# Tuning a nanobody against a ubiquitin-like protein

The surface this nanobody covered, on a ubiquitin-like protein from Gelria sp. Kuro-4, was built from helices and the loops beside them. It mixed nonpolar side chains with charged ones, many of them basic. Every structure and binding outcome described here was computed, and none was measured.

Target sequence: MDKRSVNVKFLGEFRDLAGTEQMMVVLESRHTLRDLIHQLCKCVPMLQTLLLKPREEGLAPFSMILNGKEVYSLGDLSQIVPDGSEVTFFFWGVGG

Starting nanobody: EVQLVESGGGLVQAGGSLRLSCVASGIGANLDWMAWYRQPPGNERDWVATILDDVITYADSVKGRFTVSRDNAKNTLYLQMNSLEPEDTATYYCWDEDRGIWGQGTLVTVSS

Residues are numbered sequentially along each chain, with no antibody numbering scheme. Both chains have a Leu52, so each mention names its owner. A script chose the swaps, and each variant was built on and compared with the current lead, initially the starting nanobody.

## CDR2 and the edge of CDR3

The first swap was Val55→Ala in the binder's CDR2, where valine rested against the target's Cys41 and Gln48. This mutant looked like a step backward in predicted binding. No reliable docked arrangement emerged, so there were no new contacts to read. Alanine lacks valine's branching methyl groups and probably covered too little of this patch.

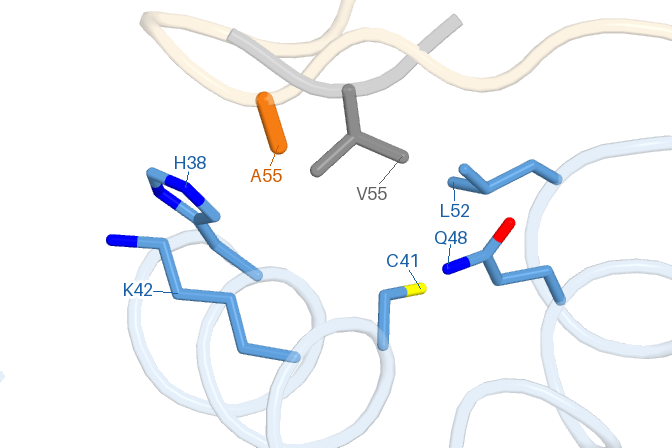
Val55→Ala near the target's Cys41 and Gln48, with the old side chain gray, the new one orange and target residues blue. In every panel, a dashed line is a polar contact in that particular model; a bond that most other predictions lack is treated as absent in the text.

Glu97→Phe changed a CDR3 residue that only grazed the target's Leu74. For this variant, predicted affinity fell relative to the current lead. The complex could not be modelled with confidence, and so faint an original contact does little to explain why.

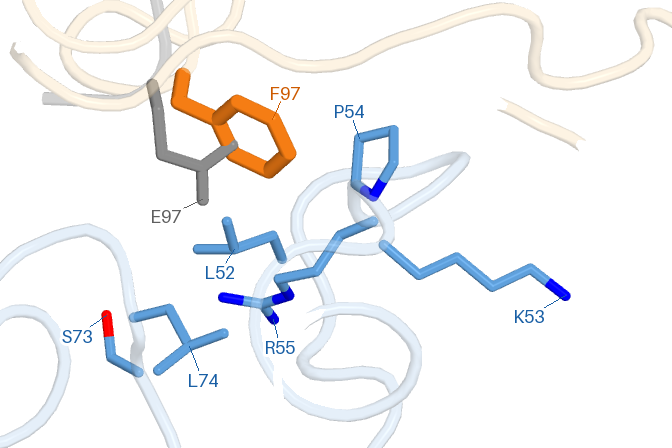
Glu97→Phe with the target's Pro54, Arg55 and Leu74.

Back in CDR2, Thr57→Lys replaced a threonine that lay against the target's Leu52. Introducing it lowered the binder's predicted affinity. The variant found no convincing position on the target. A long, positively charged side chain may have been a poor partner for a leucine with the target's Lys53 next door.

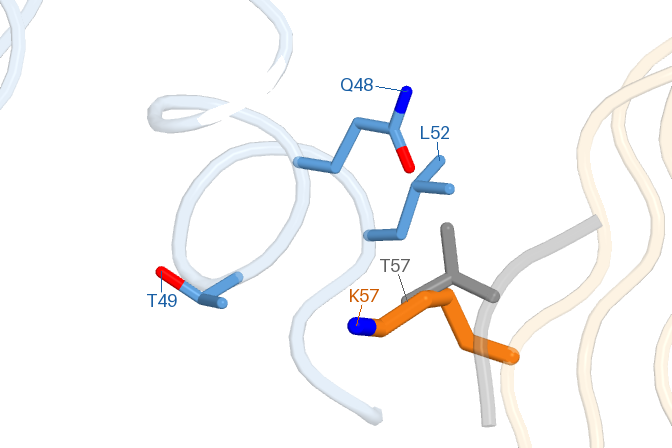
Thr57→Lys beside the target's Gln48, Thr49 and Leu52.

## Around the target's Leu52

Trp33→Tyr put a smaller ring into CDR1, where tryptophan touched the target's Arg34, Ile37, Leu52 and Leu77. With it in place, the binder was predicted to bind about as well as before, and the lead stayed unchanged. Tyrosine lost Ile37 but kept the other partners. Meanwhile, the binder's Leu52 reached the target's Arg34 and Ile37, and its Asp32 formed a salt bridge with Arg34. These gains may have offset the smaller ring.

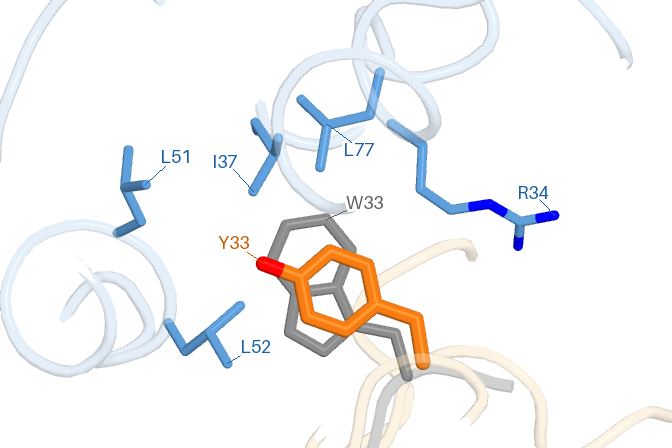
Trp33→Tyr among the target's Arg34, Ile37, Leu52 and Leu77.

Thr57→Ile returned to the binder threonine whose only partner was the target's Leu52. The computed verdict was a large improvement, and this variant became the current lead. Isoleucine held that contact and extended to the target's Gln48 and Lys53. It branches close to the backbone, as threonine does, but is longer and wholly nonpolar. That likely let it cover both the leucine and the hydrocarbon portions of its polar neighbors.

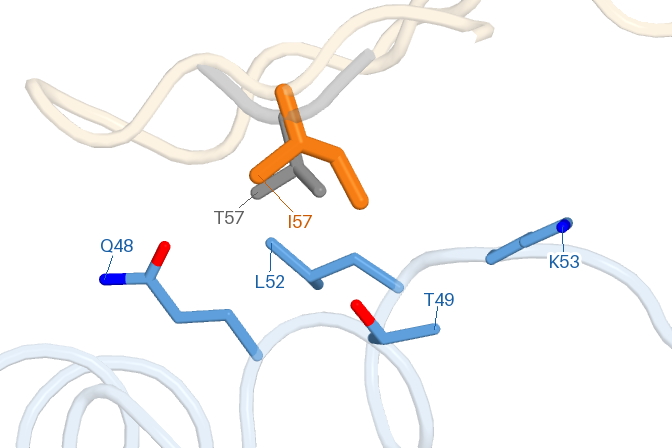
Thr57→Ile with the target's Gln48, Thr49, Leu52 and Lys53.

Trp33→Tyr was then tried on the Ile57 lead, again replacing a ring that met the target's Arg34, Ile37, Leu52 and Leu77. This binder came out as a stronger predicted hit, so Tyr33 was carried forward with Ile57. Tyrosine again kept all but Ile37, and the contacts do not explain the different outcome. The value of the swap apparently depended on its background, which is a reason to retest neutral swaps after a lead changes.

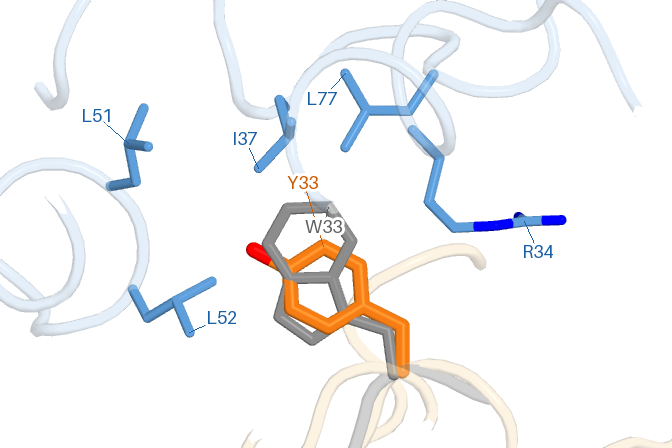
Trp33→Tyr in the Ile57 background, near the target's Arg34, Ile37, Leu52 and Leu77.

## The helix carrying Arg34 and His38

Asp98→Glu lengthened a CDR3 side chain that leaned on the target's Arg34 and formed a salt bridge with it. Honestly, the prediction looked like a wash, and the swap was not kept. Glutamate only brushed the target's Arg34, Gly75, Leu77 and Ser78, while the binder's Asp53 sat near the like-charged target Asp35. Since the bridge vanished at no apparent cost, it was probably contributing little.

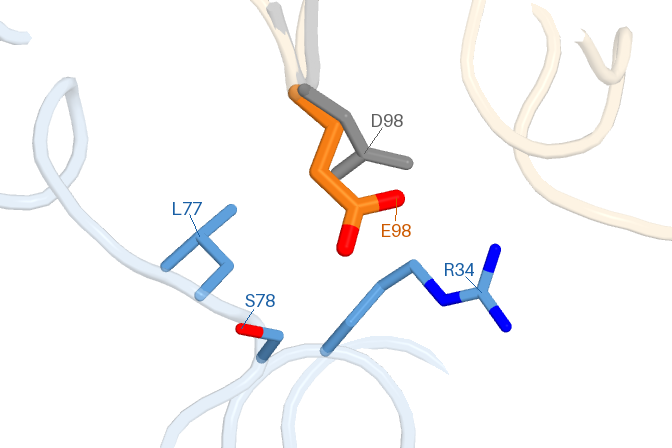
Asp98→Glu near the target's Arg34, Leu77 and Ser78.

Leu52→Phe enlarged a binder CDR2 residue nestled among the target's Arg34, Ile37, His38 and Leu52. Predicted affinity for the target fell sharply. The ring met the same partners, and the binder's Val55 gained contact with the target's Leu52. However, the binder's Thr50 lost both its packing and its backbone hydrogen bond to that leucine, and the binder's Asp53 lost a salt bridge to the target's Arg30. The extra bulk seems to have shifted the surrounding loop.

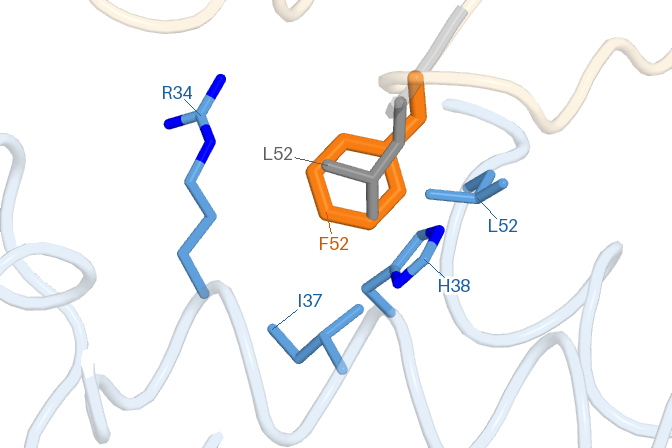
Leu52→Phe in the binder, among the target's Arg34, Ile37, His38 and Leu52.

Leu52→Tyr placed a hydroxyl-bearing ring at the same binder position, where leucine contacted the target's Arg34, Ile37, His38 and Leu52. This greatly lowered the computed affinity. No trustworthy complex was obtained. Taken with phenylalanine, the result suggested a space that suited leucine but had little room for an aromatic ring.

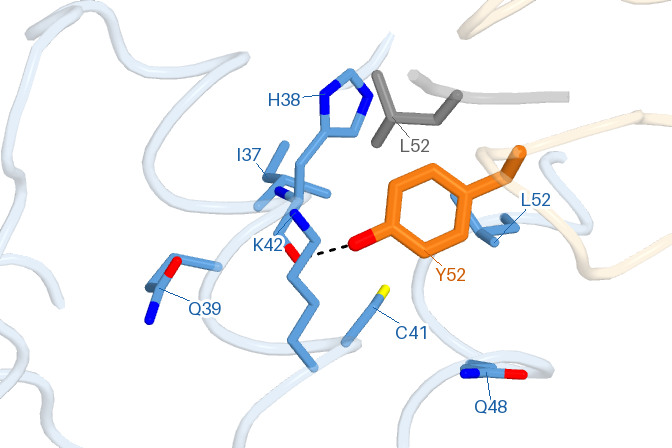
Leu52→Tyr in the binder, near the target's Ile37, His38, Cys41 and Leu52.

## CDR2 from Lys42 to Lys53 of the target

Ile57→Ser put a small polar residue where the binder's isoleucine spanned the target's Gln48, Leu52 and Lys53. With serine there, the binder was expected to bind much more weakly. Only the contact with the target's Leu52 survived, as with the original threonine. The likely cost was the lost nonpolar coverage.

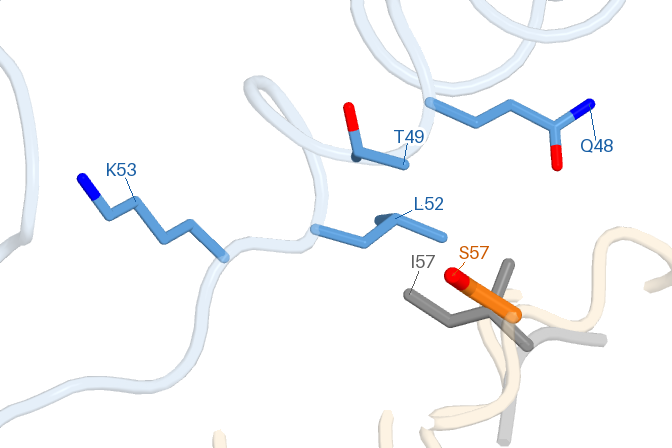
Ile57→Ser beside the target's Gln48, Leu52 and Lys53.

Asp54→Ser removed the charge from a CDR2 residue that hydrogen-bonded to the target's His38 and formed a salt bridge with its Lys42. The modelled effect on binding was a probable impairment. Serine still hydrogen-bonded to His38, now through a backbone interaction as well, but the bridge was gone. Neutral hydrogen bonds apparently could not replace the charge pairing.

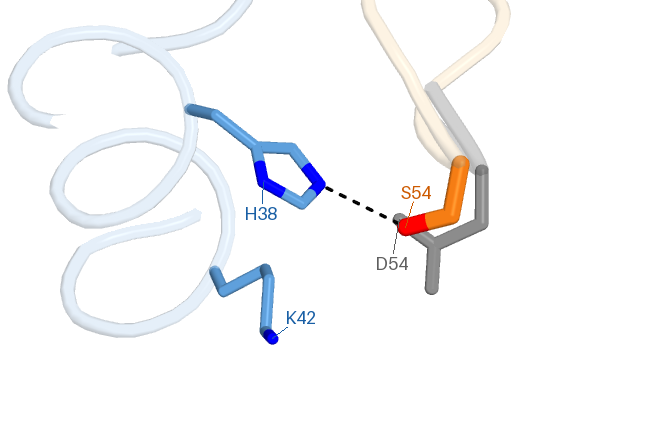
Asp54→Ser facing the target's His38 and Lys42.

Asp54→Thr offered a branched alcohol in place of the same link to the target's His38 and Lys42. This binder was a far weaker predicted hit than the current lead. It kept a hydrogen bond to His38 and lost the Lys42 bridge. In addition, the binder's Thr50 let go of the target's Leu52, and its Asp53 lost the bridge to Arg30. Threonine's branching may have strained the loop, adding to the penalty it shared with serine.

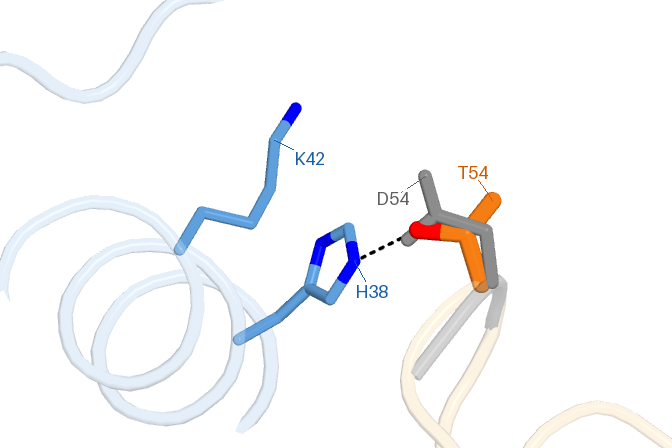
Asp54→Thr facing the target's His38 and Lys42.

Ile57→Trp brought the largest amino acid to the binder position lying across the target's Gln48, Leu52 and Lys53. In the prediction, this looked like a big step backward. The binder had no dependable placement on the target. Being hydrophobic was evidently not enough, perhaps because the broad, rigid indole could not fit where isoleucine did.

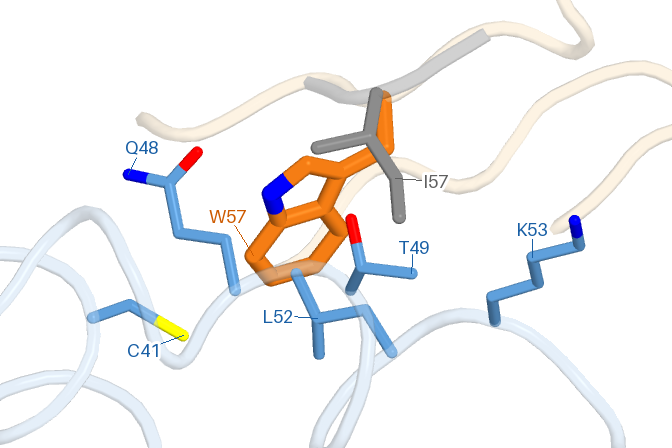
Ile57→Trp laid onto the current lead's pose, near the target's Gln48, Leu52 and Lys53.

## CDR3 beside Arg34

Asp98→Gln substituted a neutral amide for the binder aspartate that touched and charge-paired with the target's Arg34. For this variant, predicted affinity rose, and it became the current lead, carrying Tyr33, Ile57 and Gln98. Glutamine made only glancing contact with the target's Arg34, Leu77 and Ser78. The binder's Asp53 gained a salt bridge to Arg34, although it also sat near the target's Asp35.

Glutamate, similar in size but charged, had brought neither that bridge nor a predicted gain. Removing the charge at position 98 may therefore have freed Arg34 to pair with CDR2.

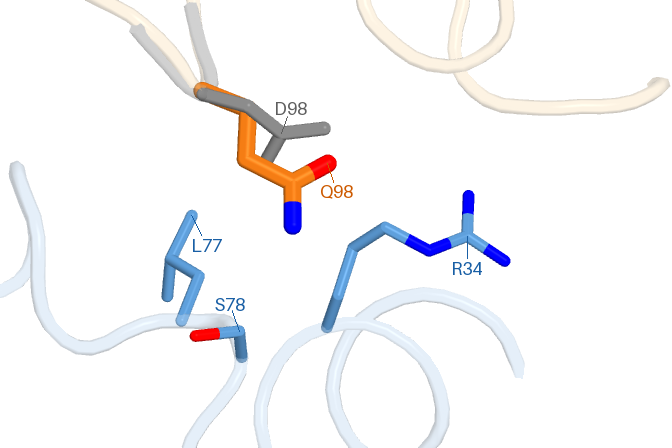
Asp98→Gln near the target's Arg34, Leu77 and Ser78.

## CDR2 along Gln48 and Leu52 of the target

Thr50→Phe replaced a binder residue that rested on the target's Leu52 and hydrogen-bonded to its backbone. Introducing the ring cut predicted affinity steeply. The modelling did not settle on a credible complex. Phenylalanine has no hydroxyl and needs much more room, and either difference could have been responsible.

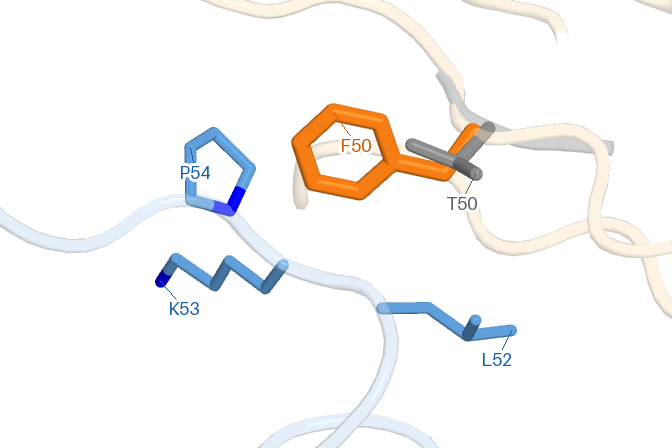
Thr50→Phe laid onto the current lead's pose, beside the target's Leu52, Lys53 and Pro54.

Val55→Ser altered a binder valine that, in this lead, touched the target's Cys41, Lys42 and Gln48. With the swap in place, the binder was predicted to bind far worse. Its position on the target was left uncertain. As with alanine, a smaller side chain probably left the patch underfilled, and serine was polar besides.

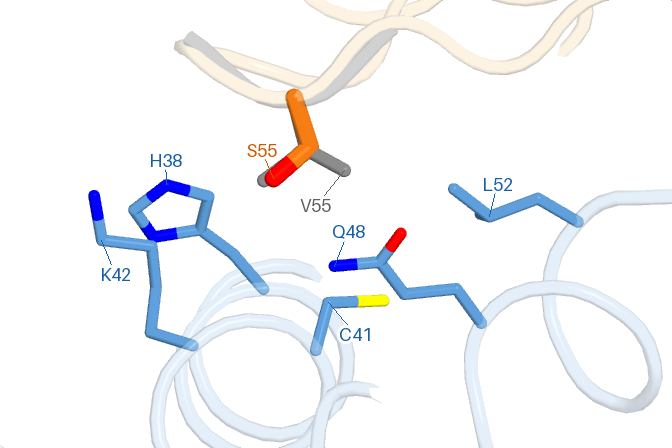
Val55→Ser laid onto the current lead's pose, near the target's Cys41, Lys42 and Gln48.

Ile57→Gly removed the binder side chain covering the target's Gln48, Leu52 and Lys53. The computed result was a severe impairment. No well-supported binding arrangement remained. Glycine offers no side chain to bury, and its flexibility may also have loosened the end of CDR2.

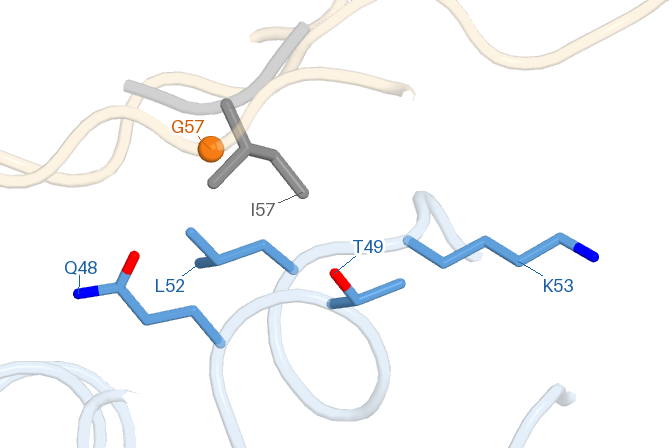
Ile57→Gly beside the target's Gln48, Leu52 and Lys53.

## What this target wants from a binder

The best design overall was Trp33→Tyr/Thr57→Ile/Asp98→Gln. It had a confidently modelled interface and was predicted to bind far better than the starting nanobody.

Final sequence: EVQLVESGGGLVQAGGSLRLSCVASGIGANLDYMAWYRQPPGNERDWVATILDDVIIYADSVKGRFTVSRDNAKNTLYLQMNSLEPEDTATYYCWDEQRGIWGQGTLVTVSS

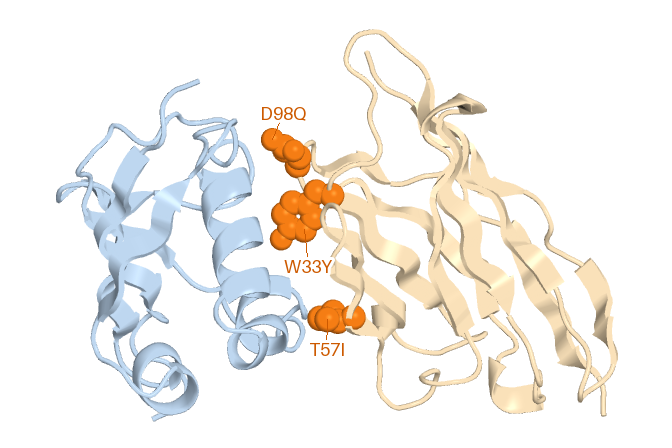
The final complex, with the target pale blue, the binder pale orange and the side chains that differ from the start as orange spheres.

The predictions favored a CDR2 built on medium-sized, branched, nonpolar side chains. Binder Ile57 covered the target's Gln48, Leu52 and Lys53, binder Val55 covered Cys41, Lys42 and Gln48, and binder Leu52 sat among Arg34, Ile37, His38 and Leu52. Binder Thr50 added a hydrogen bond to the target's backbone. In CDR1, tyrosine was preferred at position 33 once Ile57 was present. The framework's Tyr37 and Trp47 both touched the target's Pro54, but neither was varied.

Negative charge was favored selectively. The binder's Asp54, paired with the target's Lys42, outperformed both neutral replacements. Its untested Asp53 and Asp32 paired with the target's Arg30, and Asp53 also with Arg34. At binder position 98, however, neutral glutamine was preferred even though aspartate had made a salt bridge.

The predictions argued against aromatic rings at binder positions 50, 52, 57 and 97, against shrinking 55 or 57, against lysine at 57, and against giving up the charge at 54.